# Editing a nanobody against an archaeal DUF5678 protein

The target is a DUF5678 domain-containing protein from unclassified Candidatus Altiarchaeales: MTEEFLYFKRHLSELEKRYGGEVIAISDKKVIAHGKDMNKVYEDARTIVGNKHIFVTEIPKEKELLIL

The starting binder is a 125-residue nanobody: QVQLVESGGGSVQAGGSLRLSCVASGDTDGILYAGWFRQAPGKEREGVAALDVGDRKTYYADSVKGRFTVSLDNAKNTVYLQMNSLKPEDTALYYCAARAIGGPEDKVNKSKIYWGQGTQVTVSA

Modelled complex:
Amino acid sequence: MTEEFLYFKRHLSELEKRYGGEVIAISDKKVIAHGKDMNKVYEDARTIVGNKHIFVTEIPKEKELLIL
Amino acid sequence: QVQLVESGGGSVQAGGSLRLSCVASGDTDGILYAGWFRQAPGKEREGVAALDVGDRKTYYADSVKGRFTVSLDNAKNTVYLQMNSLKPEDTALYYCAARAIGGPEDKVNKSKIYWGQGTQVTVSA
Repeated sequence: MTEEFLYFKRHLSELEKRYGGEVIAISDKKVIAHGKDMNKVYEDARTIVGNKHIFVTEIPKEKELLIL
Repeated sequence: QVQLVESGGGSVQAGGSLRLSCVASGDTDGILYAGWFRQAPGKEREGVAALDVGDRKTYYADSVKGRFTVSLDNAKNTVYLQMNSLKPEDTALYYCAARAIGGPEDKVNKSKIYWGQGTQVTVSA
């Protein structure tokens, strides 16, 4: 597991509350970009951190855990 | 890939209790949420209970609050559903479900939902 993935798992509840229904990009133990469009979030994050590893993922809304 | 296997279903009288188990195997490190859904004959599948694997926060459908408890044994990769004060309306096929990602990718990690085959719960009046 990468450091970014571990950060994501450890903070998932907080990230859900803040970014539910969005896409986020994590690098350097923080969210560096977010938004509705996966491609834009990835490009924004890449512009910020260059060649560093980034972890990009969708964040489901809490209510969607029971609805699917 | 994640595989989910449910057990613990059966027949009980109203007011009785059952405990369902769901064992996860495969790429379990990427599981973010695990939970239980049910489907009664002629009805849509509905969410029953869910658990956030990271902080253990739990979520319940209103119809089961106070009667059902979802829990996780991380060492066994097993999610439980304790069902107390069962009612005939709880009769359904109960499915374990997990939302997981497969770890880092070049660009974007998308989550998938994995389903078990279900275990039947029948509650008689």

The target site spans a helical face (including F5, F8, K9, L12 and E16), a strand (F55 to E58) near M38 and Y42, and a hydrophobic C-terminal tail. Numbering is sequential along each chain and follows no antibody scheme. All structures and binding effects are computed, not measured. Each round edits the parent sequence, the best design up to that point.

## Round 1: D29N/K107S

Should D29N/K107S be adopted, the target is predicted to be held about equally tightly, so the parent sequence stands. In CDR1, N29 retains the contact with target M1 and the backbone hydrogen bond to target K9, neither of which requires a charge. In CDR3, S107 gives up target Y42.

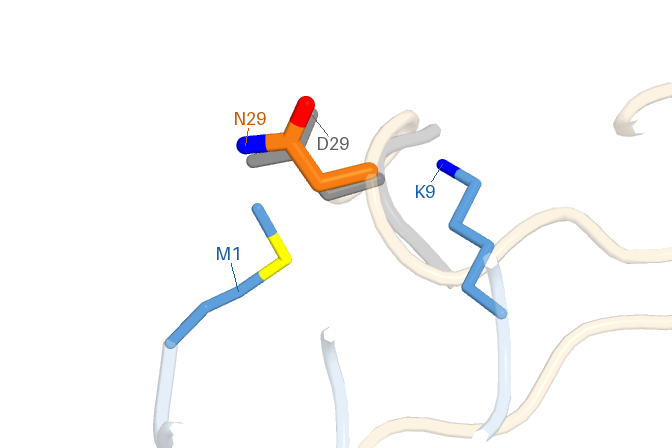
D29N beside target M1 and K9, with the old side chain gray, the new one orange and target residues blue. Here and below, any dashes link polar atoms that lie close in one sampled model; some don't hold up in repeat predictions, and the text doesn't count them.

## Round 2: K57E/I101Y

K57E/I101Y, compared with the parent sequence, is predicted to reduce affinity. No reliable binding mode emerges. I101 originally rests against target F5 and F55, where tyrosine may be too bulky, but the CDR2 charge reversal near target E62 could also contribute.

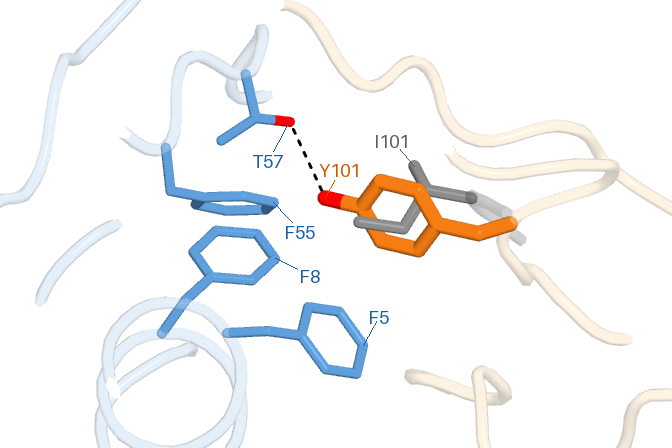
I101Y with target F5, F8, F55 and T57.

## Round 3: G30Y/D52R

With G30Y/D52R, binding is expected to stay level. Y30 covers target M1 and F5, while R52 replaces a repulsion from target E16 with salt bridges to E16 and E62. Binder D55 loses its hydrogen bond to target S13, possibly offsetting these gains.

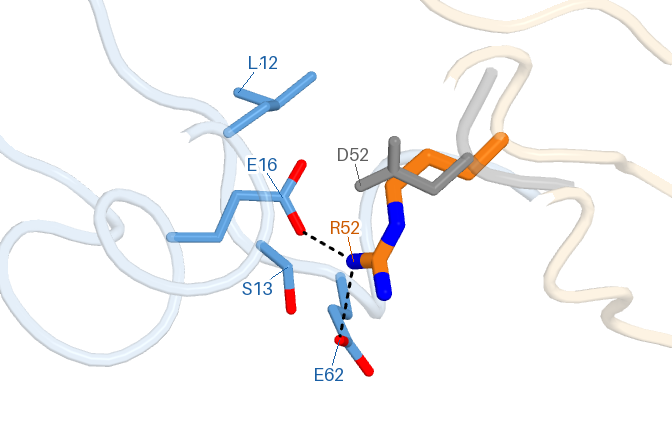
D52R with target L12, S13, E16 and E62.

## Round 4: I101K/I113F

I101K/I113F on the binder leaves predicted binding flat. The nanobody docks differently: charged K101 leaves target F5 and F55, while F113 lies against target P60 and L68 and bonds through its backbone to E58. One hydrophobic contact may compensate for another.

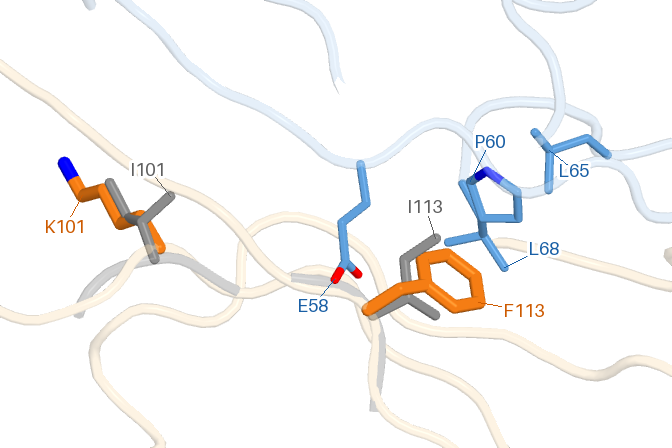
I113F and I101K with target E58, P60, L65 and L68, the old binder overlaid on the new pose.

## Round 5: A50M/I101V/N109M

Should A50M/I101V/N109M be adopted, the modelled grip remains about the same. M50 settles against target L65, but the shorter V101 loses target F55, and M109 loses the backbone pairing with target V56. The CDR2 gain may balance the CDR3 losses.

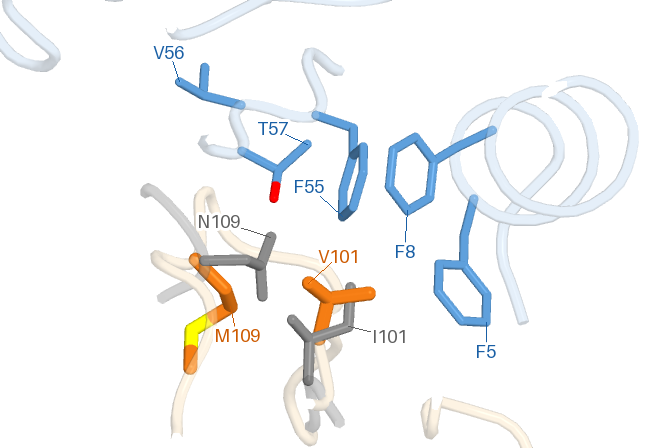
N109M and I101V with target F5, F55, V56 and T57.

## Round 6: D52I/N109S

D52I/N109S is predicted to preserve affinity, and the starting design remains the parent sequence. I52 removes an acid near target E16 and meets target L12, S13 and L65. S109 keeps the backbone pairing with target V56. Binder K110 loses target M38, perhaps cancelling the added packing.

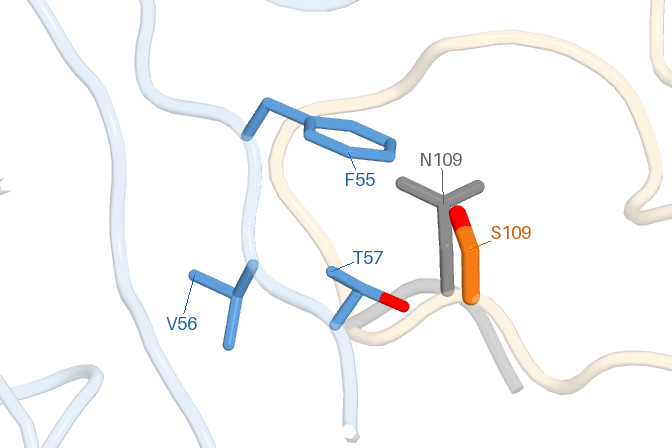
N109S with target F55, V56 and T57.

## Round 7: V53T/D106G

With V53T/D106G, binding is expected to increase, and this variant becomes the parent sequence. T53 only grazes target K9, and G106 makes no lasting contact. The pose shifts, giving binder I31 a backbone hydrogen bond to target K9 and bringing binder L32 onto target F5. The benefit therefore appears indirect, perhaps through loop flexibility.

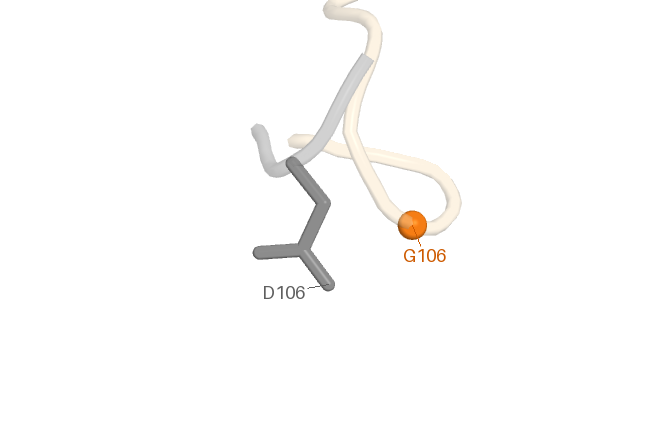
D106G, with the old binder overlaid on the new pose and no target residue near enough to draw.

## Round 8: T53Q/Y59V/A97L

T53Q/Y59V/A97L lowers predicted binding. In a shifted pose, position 59 moves from target I67 to E62 and L66, and position 97 from target L66 to L68, while Q53 holds no contact. Binder R99 loses its hydrogen bond to the target E64 backbone, suggesting that the tail sits less well.

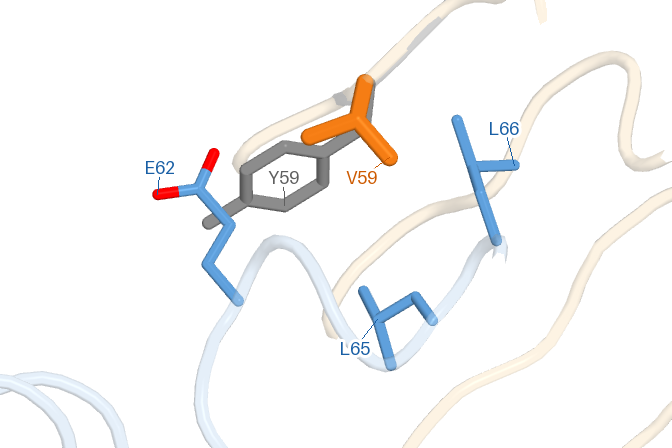
Y59V with target E62, L65 and L66, the old binder overlaid on the new pose.

## Round 9: D29Y/Y33I/S111M

Should D29Y/Y33I/S111M be adopted, the target is expected to be held more weakly. In CDR1, isoleucine cannot supply the hydrogen bond that Y33 makes to target E16. That loss may matter, although M111 gains target F8, I59 and P60, and binder R99 now pairs with target E16.

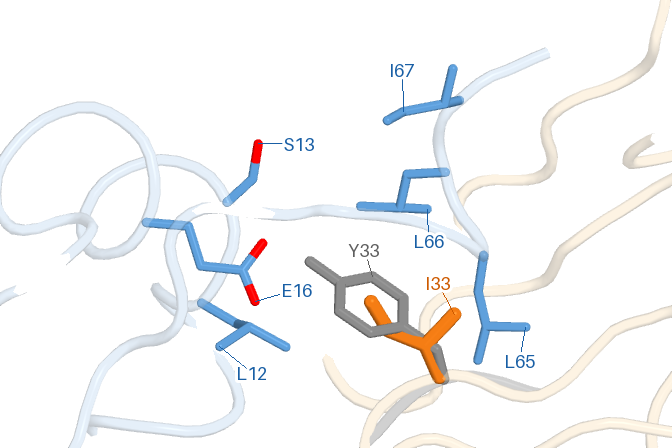
Y33I with target L12, E16 and L65 to I67.

## Round 10: L32I/I101V/K110S

L32I/I101V/K110S is predicted to reduce affinity sharply. No dependable pose is found. In the parent sequence, L32 and I101 both cover target F5 and F8, and K110 forms a salt bridge with target E58, so the edits plausibly weaken several anchors together.

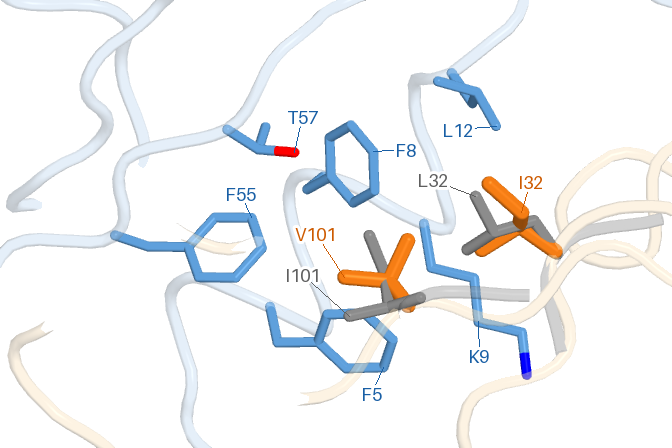
L32I and I101V with target F5, F8, L12 and F55.

## Round 11: G54L/Y59S

With G54L/Y59S, binding is expected to fall far below that of the parent sequence. The variant cannot be placed reliably. In CDR2, leucine may crowd a position near target K9, while serine removes the ring that rests on target I67.

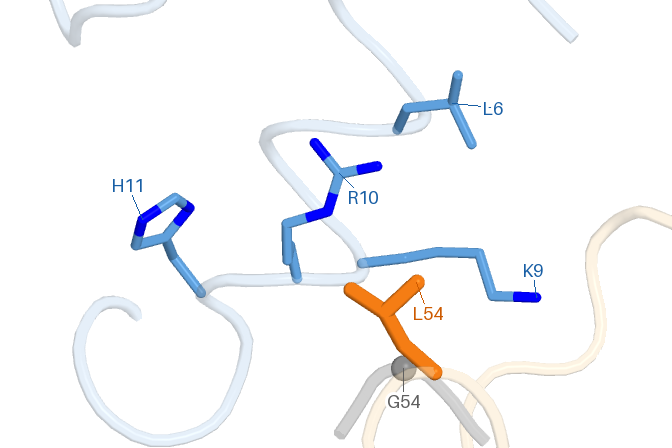
G54L with target L6, K9, R10 and H11, the variant overlaid on the earlier pose.

## Round 12: D29T/A34E/R99M

D29T/A34E/R99M brings predicted binding down steeply. M99 touches target P60 but loses arginine's hydrogen bond to the target E64 backbone. E34 puts an acid where alanine lay near target L66, probably a poor setting for charge, and the tail contacts rearrange. T29 bonds through its backbone to target K9.

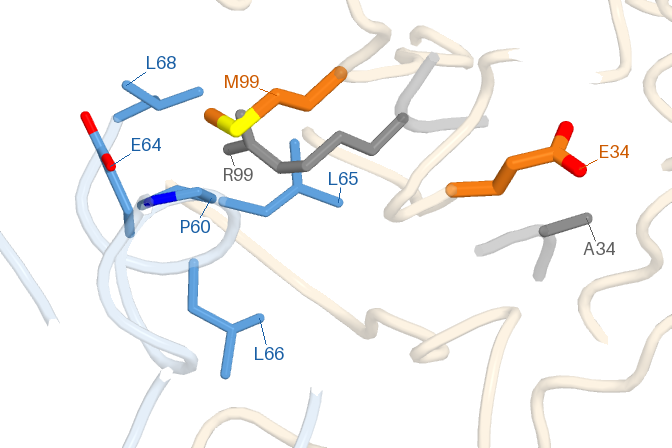
R99M and A34E with target P60, E64, L65 and L66.

## Round 13: L32I/Y59G

Should L32I/Y59G be adopted, a weaker hold is predicted. The pose shifts, I32 loses target F5 and F8, and G59 loses target I67. Isoleucine branches closer to the backbone than leucine and may reach the aromatic pair poorly, though either edit could be responsible.

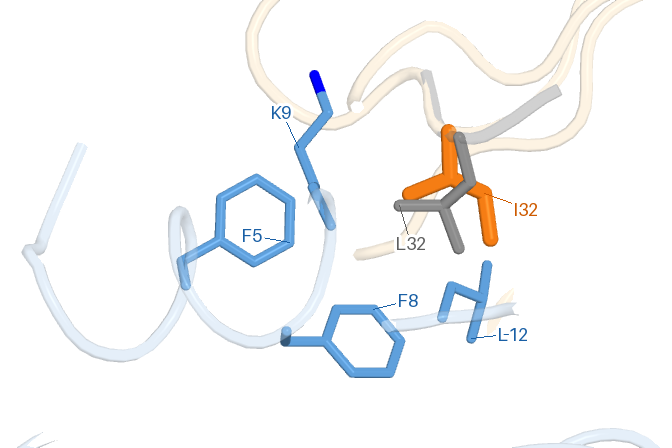
L32I with target F5, F8, K9 and L12.

## Round 14: Y33R/I101L/I113V

Y33R/I101L/I113V is predicted to enhance affinity greatly, and all three edits enter the parent sequence. R33 forms a salt bridge with target E16 in place of tyrosine's hydrogen bond. L101 keeps target F5 and exchanges F8 for F55, V113 makes no stable contact, and binder K57 gains a hydrogen bond to target S13. Charge pairing and better hydrophobic fit are plausible causes, but their shares cannot be separated.

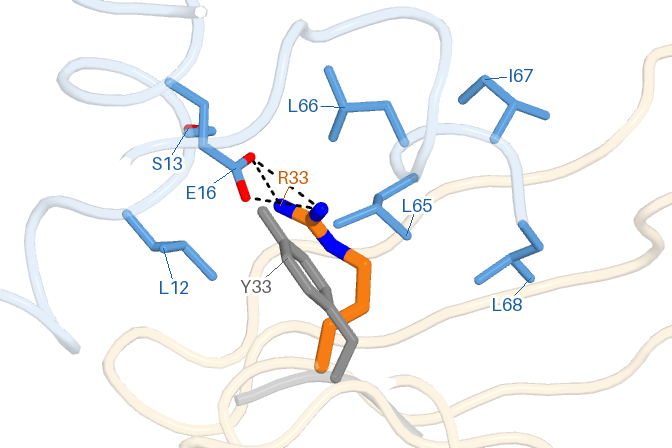
Y33R with target L12, S13, E16 and L65 to L68.

## Round 15: L32Y/D52L/T53Y

With L32Y/D52L/T53Y, binding is expected to decrease sharply. Y32 adds target K9 to its contacts, and L52 presses against target L12 and S13. However, hydrogen bonds from binder D29 and K57 to target K9 and S13 disappear, suggesting that the added bulk disturbs the fit along the helix.

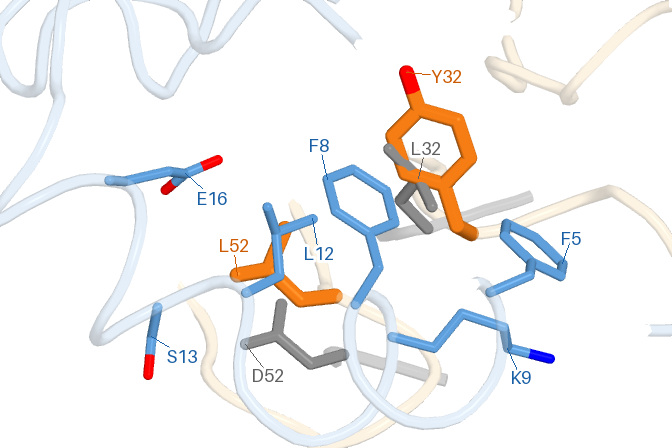
L32Y and D52L with target F5, F8, K9, L12 and S13.

## Round 16: G103L/V108P

G103L/V108P lowers predicted binding. L103 stays clear of the target, while P108 keeps target M38 but loses V56 and T57. Proline restricts the backbone and may distort CDR3 where it runs along the target strand.

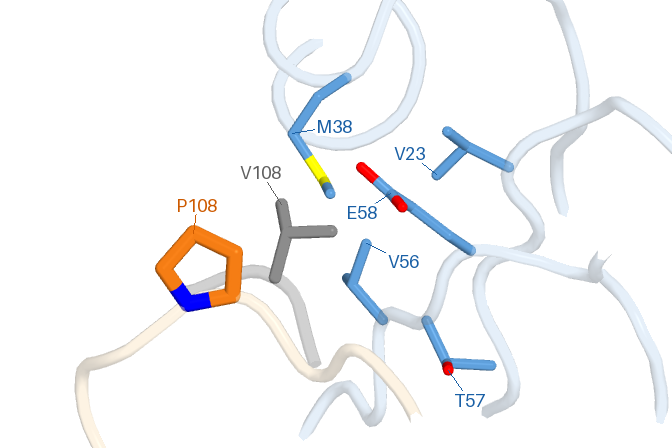
V108P with target M38, V56, T57 and E58.

## Round 17: G30N/G103L

Should G30N/G103L be adopted, the target is predicted to be held more tightly, so both edits are carried forward. Their own contacts do not explain the gain: N30 merely brushes target F5, and L103 has no steady partner. Replacing glycines may stiffen the loops, and binder E105 now reaches target M38. Because G103L also appears in round 16, V108P is the likelier cause of that decline.

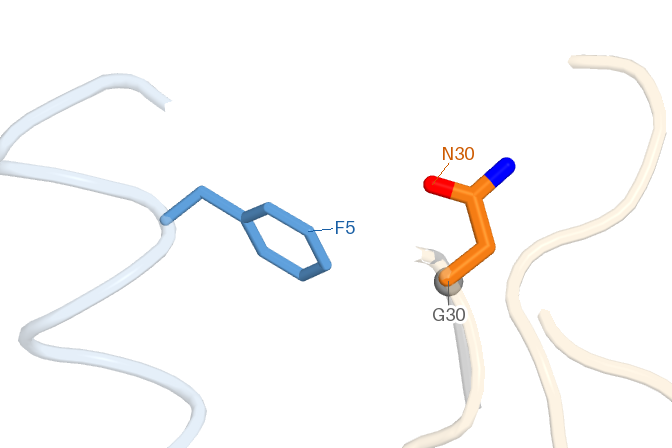
G30N with target F5.

## Round 18: D52R/V108S

D52R/V108S is predicted to reduce affinity severely. R52 forms a salt bridge with target E16, but the pose shifts and polar S108 leaves target M38, V56 and T57. That lost packing is a likely cause, although R52 may also compete with binder R33 for the same acid.

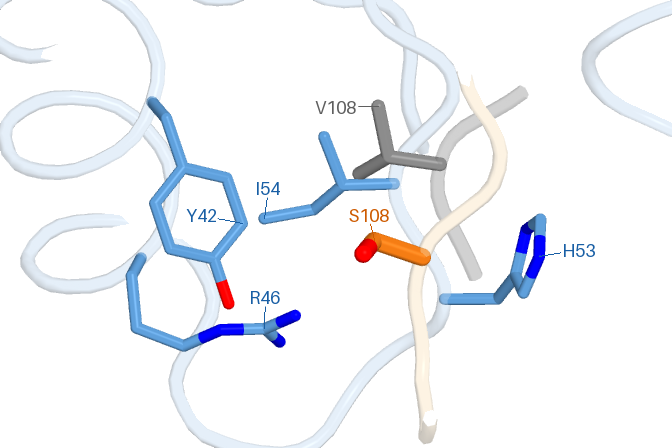
V108S with target Y42, R46, H53 and I54, the old binder overlaid on the new pose.

## Round 19: L32F/R33A

With L32F/R33A, binding is expected to decrease. F32 touches more of the target helix in a shifted pose, but A33 cannot pair with target E16, which now lies close to binder D52. The extra packing apparently fails to offset this exchange of attraction for repulsion.

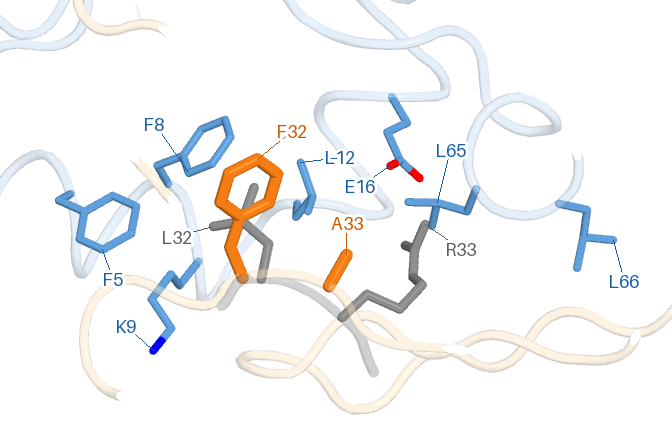
L32F and R33A with target F5, F8, K9, L12 and E16.

## The resulting design

The best design comes from round 17, carries G30N/Y33R/V53T/I101L/G103L/D106G/I113V, and is predicted to bind far better than the start, with a confidently modelled interface.

Final sequence: QVQLVESGGGSVQAGGSLRLSCVASGDTDNILRAGWFRQAPGKEREGVAALDTGDRKTYYADSVKGRFTVSLDNAKNTVYLQMNSLKPEDTALYYCAARALGLPEGKVNKSKVYWGQGTQVTVSA

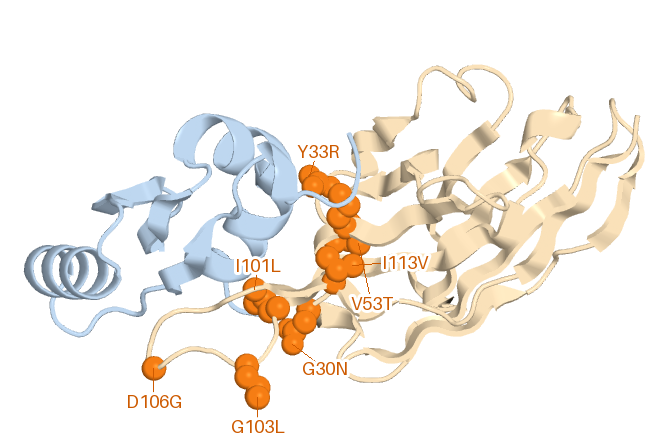
The final complex, with the target pale blue, the binder pale orange and side chains that differ from the start as orange spheres.

## What this target wants from a binder

On the helical face, the predictions favor leucines at binder positions 32 and 101 against target F5, F8 and F55, and arginine at 33 opposite target E16. Along the strand, they favor hydrophobic V108 against target M38, V56 and T57, backbone pairing from position 109, and positive K110 opposite target E58. Aromatic Y59 and the long R99 side chain cover target I67 and P60, respectively.

The predictions disfavor variants that shrink binder position 59, put proline or serine at 108, replace L32, remove polar bonding at 33, or add bulk at 53 and 54. Added contacts alone often bring no predicted gain, whereas loop edits that scarcely touch the target can. Because every round combines edits, these preferences remain inferences.